# Redesigning a minibinder against an acyl carrier protein

Target, an acyl carrier protein from Paenibacillaceae: MIIFEKFKEIFETDIVMVEVGTISNDTVLMDLENWDSMANISLNACLDENYGFTMSANELMSLRVYGDIVEIISKRCSV

Starting binder, 82 residues: SDDIEELIAEFIEELKRASPGGKDPFDDVDDPEEQLEALKTVLEPVEEEMESSTDPQRIRELRKFLKVVAFLIRLVERHLQQ

This is the structural model for those sequences.
């Protein structure tokens, strides 16, 4: 099972560049100042490196809250 | 492959903003092999700026940028192997 606490720290630090501990599963991504096209690319870079998959443009556009990312990782990595 | 092309286009726009007075490594580069070489040539100047910078915010931006460049290199390499 993948450790999501470490992924969350990477997301906070590298992808959206906020303080560690700021993000929860209910955090609305569009409210984050740095949730932009570069963040979408950075998310896929992280997913590819750590989990071996990436999200399509349609999947990225479907994300509303941080928990949506966790759910997708859980579904794809548990298979 | 449409996802790869879209990502590269977005990245190229970000690179153009980061290269204000120097060469644009992506100017007239449409071929994936040429794009790969352009991506690789961006790494050293960015690493040099990151090592010389004293601004923690700039360092974080450059680190994120380097991870994106490395990812795009992997994507283009995989595309060329198909």
């Amino acid at each position: 099972m993948i450790i999501f606490e470490k992924f969350k720290e990477i997301f906070e630090t590298d992808i959206v560049m906020v303080e560690v501990g700021t993000i929860s599963n209910d955090t609305v991504l569009m409210d984050l100042e740095n949730w932009d096209s570069m963040a979408n690319i950075s998310l896929n870079a992280c997913l590819d490196e750590n989990y071996g998959f990436t999200m399509s443009a349609n999947e990225l556009m479907s994300l509303r809250v941080y928990g949506d990312i966790v759910e997708i990782i859980s579904k794809r990595c548990s298979v | 492959s449409d996802d790869i092309e879209e990502l590269i286009a977005e990245f190229i726009e970000e690179l153009k903003r980061a290269s204000p007075g120097g060469k644009d490594p992506f100017d007239d580069v449409d071929d994936p092999e040429e794009q790969l070489e352009a991506l690789k040539t961006v790494l050293e100047p960015v690493e040099e700026e990151m090592e010389s910078s004293t601004d923690p915010q700039r360092i974080r931006e450059l680190r994120k940028f380097l991870k994106v460049v490395a990812f795009l290199i992997r994507l283009v390499e995989r595309h060329l192997q198909q």

The target site comprised T13, D14, I15, S37, M38, A39, I41, S42, N44, A45, D48 and E49 in helices, and M17, N34, D36 and T54 in loops. The binder faced it with helices 1 and 3. All structures and effects on binding here were computed, not measured in a laboratory.

Each trial altered the current lead, initially the starting binder, and was compared with it. Changed positions always belong to the binder.

## Trial 1

Helix 3 received K to E at position 64 and R to H at position 74. K64 had hydrogen-bonded to the target's I15 backbone and touched its M38 and S42, while R74 had paired with target D48.

The pair was expected to hurt greatly and was dropped. No reliable pose emerged. Removing positive charge opposite an acidic surface was a plausible cause.

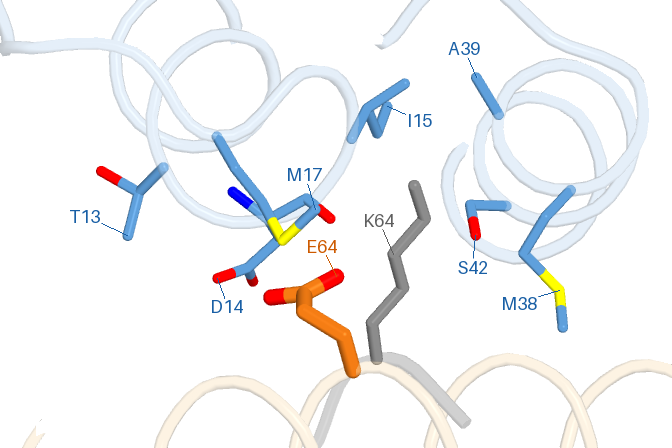
K to E at position 64, overlaid on the earlier pose near target D14, I15 and M38, with the old side chain gray, the new orange and target residues blue. Dashes in these pictures mark polar contacts in a single prediction; the description keeps to bonds found in a majority of the models.

## Trial 2

The change was F to Y at position 11, in helix 1, where the ring had only grazed target M38 and I41.

This was expected to help greatly and became the current lead. Y11 rested against target I41 and hydrogen-bonded to target N44, while binder E14 and A18 gained packing. The added hydroxyl probably helped seat helix 1.

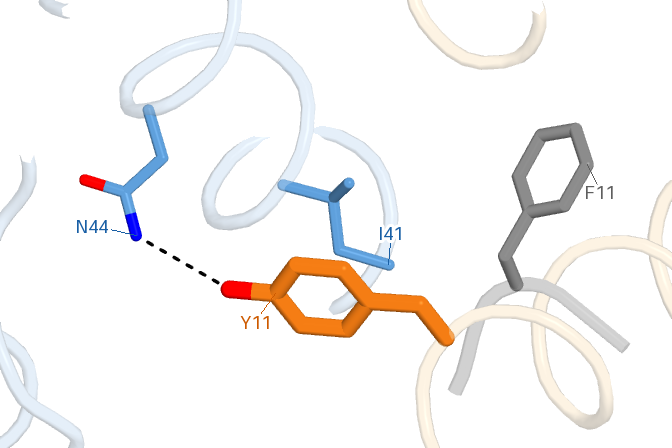
F to Y at position 11 beside target I41 and N44, with the old binder overlaid on the new pose.

## Trial 3

This trial combined E to T at position 14, F to L at position 26 and K to R at position 64. E14 had lain against target S37, M38 and I41, and loop residue F26 had no stable contact. K64 had touched the target's I15 backbone, M17, M38 and S42.

Expected to help, the set was carried forward. T14 kept the same partners and L26 stayed off the interface. R64 added a hydrogen bond to the target's N34 backbone, packing on its I15 and a salt bridge to its D36. Arginine's branched tip can serve several acceptors, a plausible advantage, though no change was isolated.

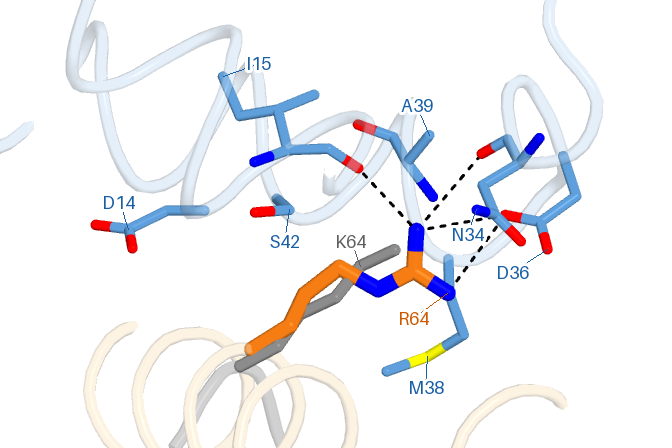
K to R at position 64 near target I15, N34 and D36.

## Trial 4

In helix 3, K to R at position 67 replaced a lysine paired with target D14.

It was expected to make little difference and was not kept. R67 bridged target D14 and E49 and touched target A45. Exposed salt bridges often add little, perhaps because water competes for the charges.

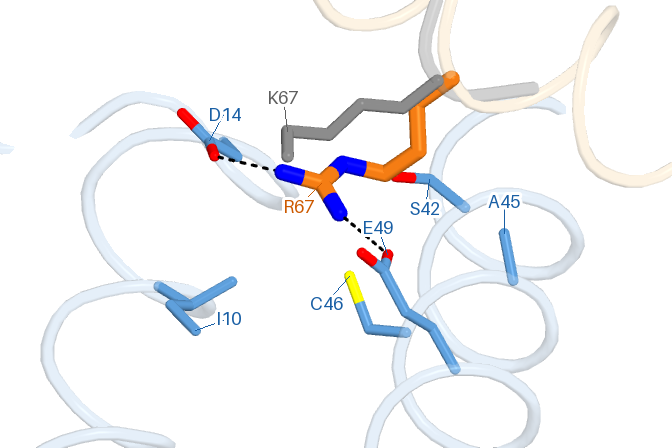
R replacing K at position 67 near target D14, A45 and E49.

## Trial 5

The changes were R to K at position 63 and R to L at position 64. R63 had only brushed target D14, whereas R64 had bonded to target I15, N34 and D36.

Together they were expected to hurt badly, so the current lead stood. K63 made no lasting contact, and L64 touched only target M17. Leucine's inability to form those polar bonds was the likelier cause.

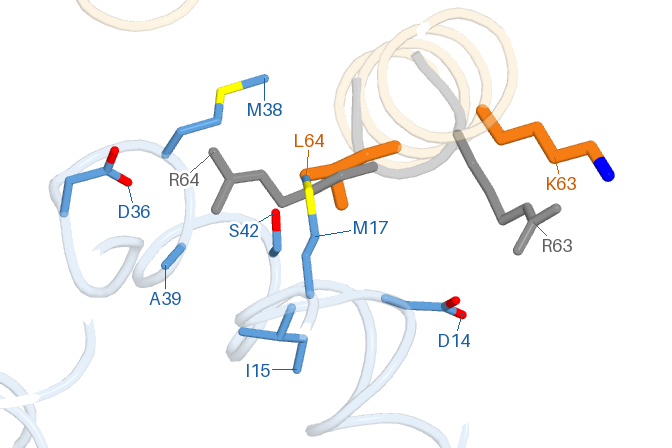
R to L at position 64 and R to K at position 63 near target D14, I15 and D36.

## Trial 6

Next came T to N at position 14, R to E at position 63 and R to L at position 78. T14 had packed against target S37, M38 and I41, R63 had skimmed target D14, and R78 had paired with target D48.

This combination was expected to hurt greatly and was discarded. N14 lost target M38, and neither E63 nor L78 held a contact. Poorer packing and a more negative binder may both have mattered.

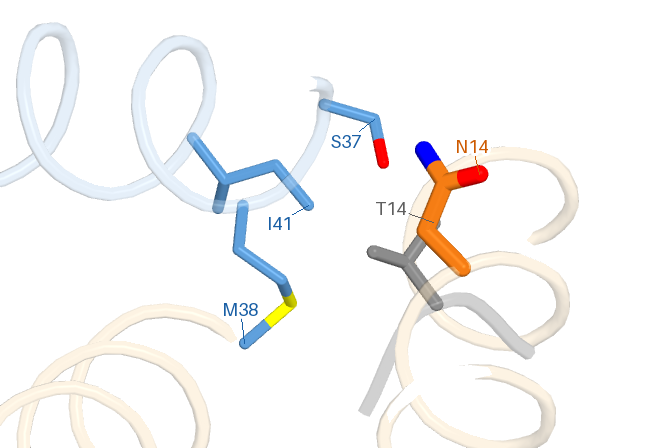
T to N at position 14 beside target S37, M38 and I41.

## Trial 7

The variant carried Y to A at position 11, R to K at position 64 and R to N at position 74. Y11 had covered target I41, R64 had held its polar network, and R74 had bonded to the target's D48 and A45 backbone.

The changes were expected to hurt severely and were rejected. A11 still touched target I41. K64 kept the bonds to target I15 and D36 but lost N34, and N74 disengaged. The damage was probably shared across both helices.

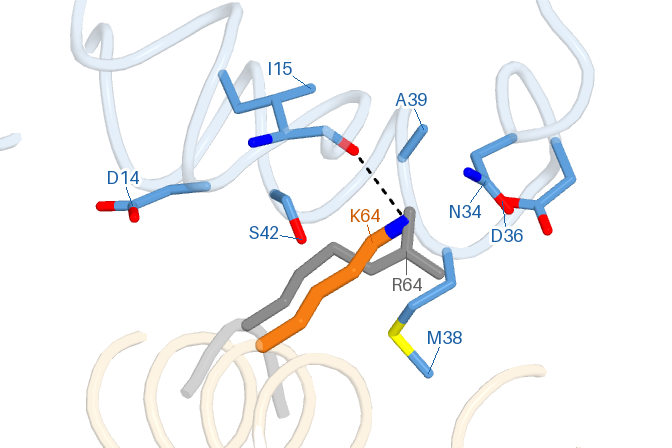
R to K at position 64 near target I15, N34 and D36.

## Trial 8

Alone, R to E at position 64 reversed the charge of the residue bonded to target I15, N34 and D36.

The reversal was expected to hurt and was not adopted. E64 lay against target M17, M38 and S42 without polar bonds. A carboxylate cannot donate to backbone carbonyls and would likely repel target D36.

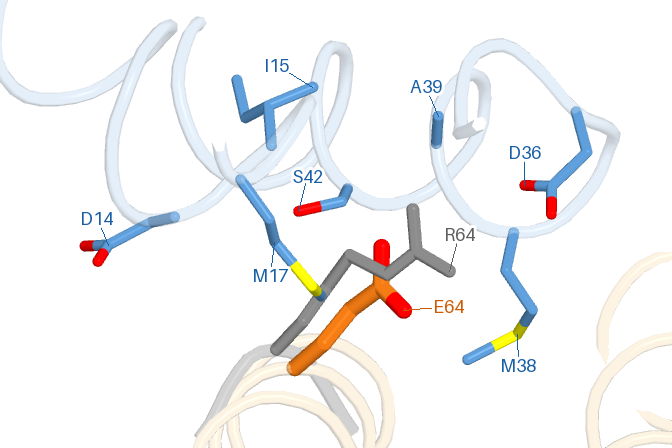
R to E at position 64 near target I15, D36 and M38.

## Trial 9

Here the changes were Y to E at position 11, A to G at position 18 and R to K at position 64. Y11 had rested on target I41 and A18 on target M38, while R64 had reached target I15, N34 and D36.

They were expected to hurt greatly, and none was retained. E11 still touched target I41, and K64 kept only target I15 and S42. G18 and binder L15 both lost target M38, suggesting that helix 1 had loosened.

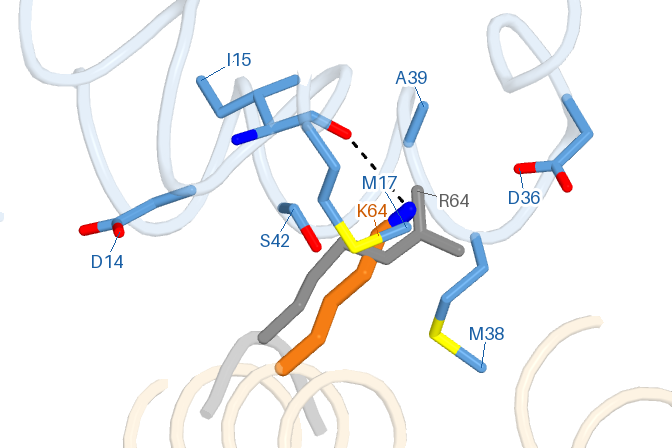
R to K at position 64 near target I15, D36 and S42.

## Trial 10

Near the end of helix 3, R to H at position 78 replaced a partner of target D48.

This was expected neither to help nor to hurt, and the current lead remained. H78 had no stable contact, so that peripheral salt bridge appeared dispensable.

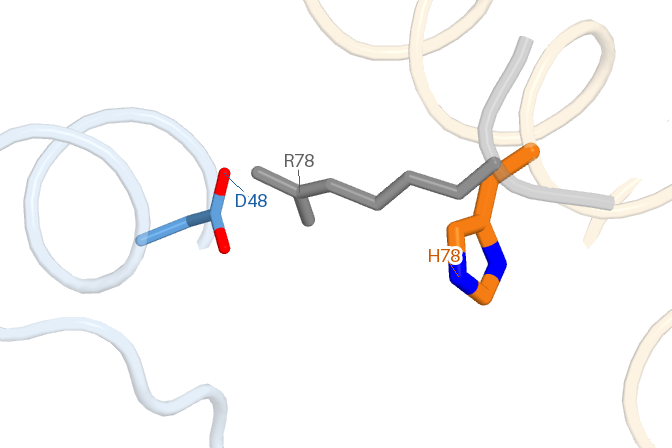
R to H at position 78 near target D48.

## Trial 11

The change F to I at position 71 involved a helix 3 ring spread across target I41, N44, A45, D48 and T54.

It was expected to hurt greatly and was dropped. I71 reached only target A45, and binder V68 lost target S42. The smaller, branched side chain apparently could not cover this broad patch.

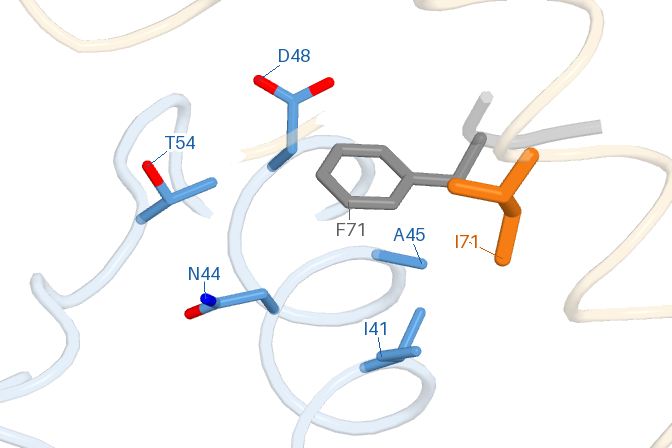
F to I at position 71 among target I41, N44, A45, D48 and T54.

## Trial 12

Helix 3 received R to S at position 60, R to K at position 64 and R to V at position 74. These arginines had engaged, respectively, target M17, the pocket around target D36, and target A45 and D48.

The set was expected to hurt badly and was abandoned. The binder could not be placed with confidence, which left the individual effects unexplained.

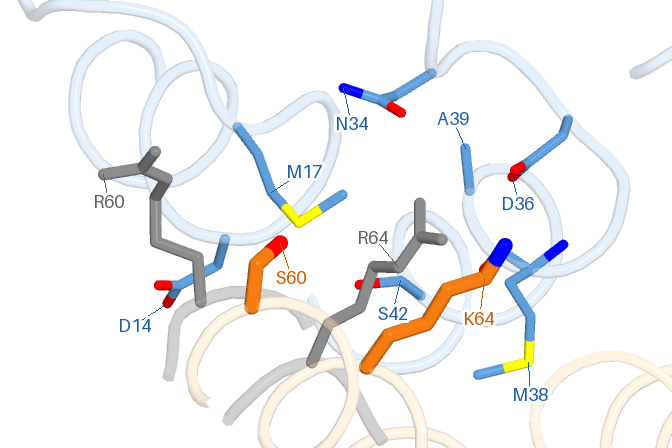
R to K at position 64 and R to S at position 60, overlaid on the earlier pose near target M17, N34 and D36.

## Trial 13

In helix 1, L to W at position 15 enlarged a residue touching target M38.

Tryptophan was expected to hurt greatly, so leucine stayed. W15 still touched target M38, and the contacts did not explain the result. Crowding was one possibility.

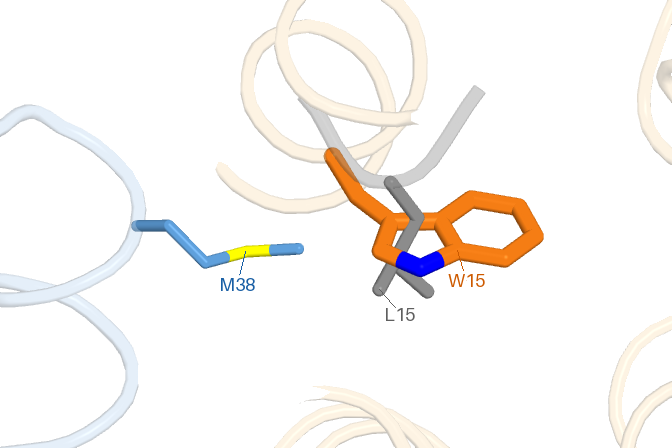
L to W at position 15 beside target M38.

## Trial 14

This trial paired F to T at position 65 with K to T at position 67. F65 had just grazed target M38, and K67 had formed a salt bridge with target D14.

The pair was expected to help and became the current lead. T65 only skimmed target M38, and T67 target S42 and A45. The contacts offered no explanation for the gain, but the salt bridge was evidently unnecessary.

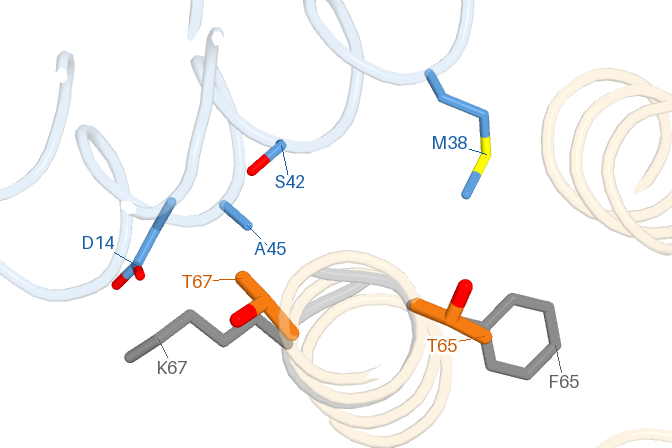
K to T at position 67 and F to T at position 65 near target D14, M38, S42 and A45.

## Trial 15

The changes were R to A at position 17 and R to K at position 60. R17, in helix 1, had no persistent contact, and R60 had touched target M17.

They were expected to have little effect and were not kept. A17 stayed uninvolved, while K60 preserved the packing, probably through its similar aliphatic stem.

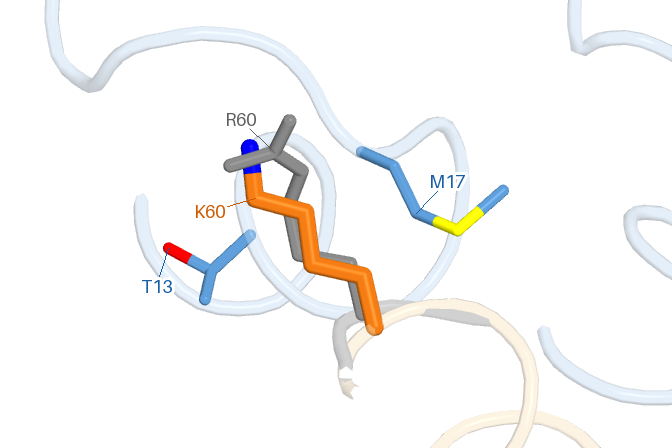
R to K at position 60 near target T13 and M17.

## Trial 16

Next were E to V at position 44 and E to N at position 61. E44, in helix 2, had no stable contact, while E61 had touched target M17.

Binding was expected to stay much the same, and the current lead stood. V44 remained off the interface and N61 still met target M17, suggesting that this contact needed no charge.

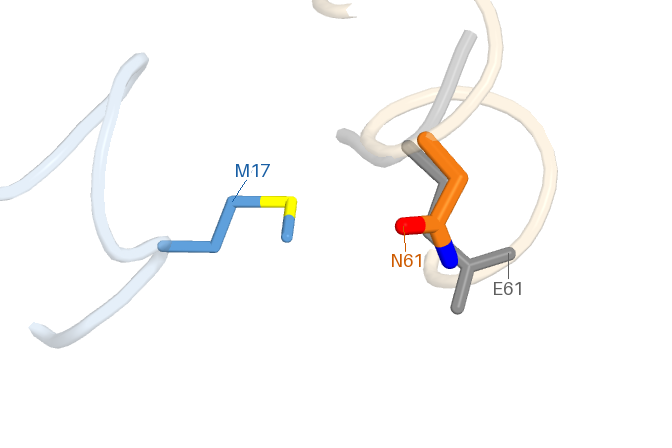
E to N at position 61 beside target M17.

## Trial 17

With R to Y at position 64, an aromatic ring replaced the arginine bonded to target I15, N34 and D36.

This was expected to hurt greatly and was rejected. Y64 lay against target M17, M38 and S42 and hydrogen-bonded to the target's M38 backbone, but arginine's polar bonds were gone. Packing apparently could not replace them.

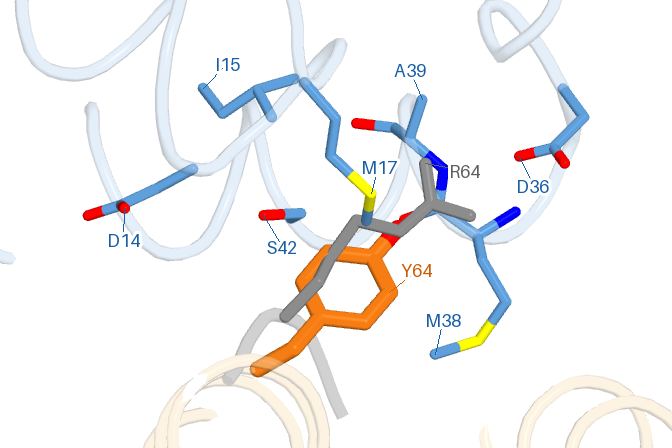
R to Y at position 64 near target I15, D36 and M38.

## Trial 18

On its own, R to K at position 60 altered a residue resting on target M17.

The change was expected to be neutral and was not adopted. K60 held the same contact, consistent with trial 15.

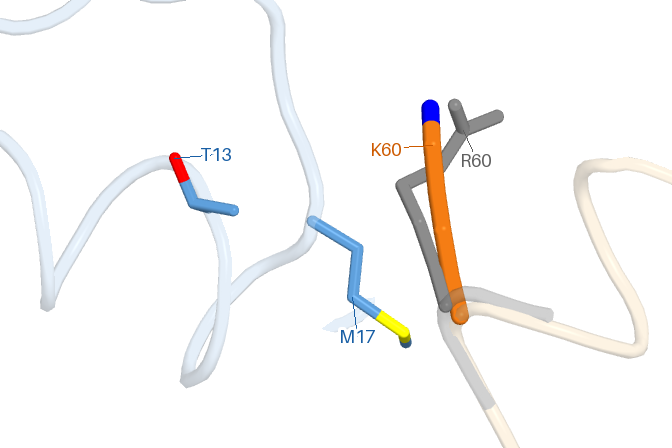
R to K at position 60 beside target T13 and M17.

## Trial 19

The changes were E to S at position 10 in helix 1, G to A at position 22 in a loop, and L to I at position 80 in helix 3. None of the old residues had held a target contact.

Little was expected to change, so the current lead stayed. The new residues also missed the target, and a salt bridge gained between binder R63 and target D14 brought no evident benefit.

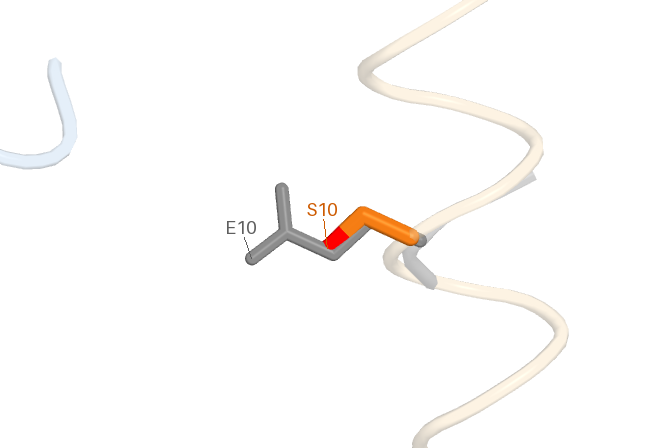
E to S at position 10, with no target residue close enough to draw.

## The final design

The best design came from trial 14 and carried Y11, T14, L26, R64, T65 and T67. Its interface was confidently modelled, and it was expected to bind far better than the starting binder.

Final sequence: SDDIEELIAEYIETLKRASPGGKDPLDDVDDPEEQLEALKTVLEPVEEEMESSTDPQRIRELRRTLTVVAFLIRLVERHLQQ

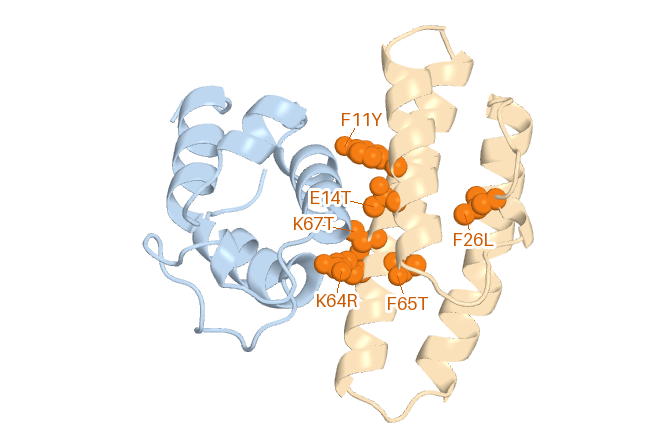
The final complex, with the target pale blue, the binder pale orange and side chains differing from the start as orange spheres.

## What this target wants

The predictions favored arginine at binder position 64, bonding to the target's D36 and its I15 and N34 backbones. They also favored a broad aromatic ring at 71, and tyrosine at 11 to touch target I41 and bond to target N44. Binder T14, L15, A18 and V68 supplied compact packing around target M38. Binder R74, paired with target D48, looked worth keeping, though it was never changed alone.

Binder positions 60, 61, 67 and 78 tolerated the substitutions in the neutral trials, and extra salt bridges to target D14 or E49 offered little. The predictions argued against glutamate or tyrosine at 64, isoleucine at 71, tryptophan at 15, and stripping several positive charges from helix 3 at once.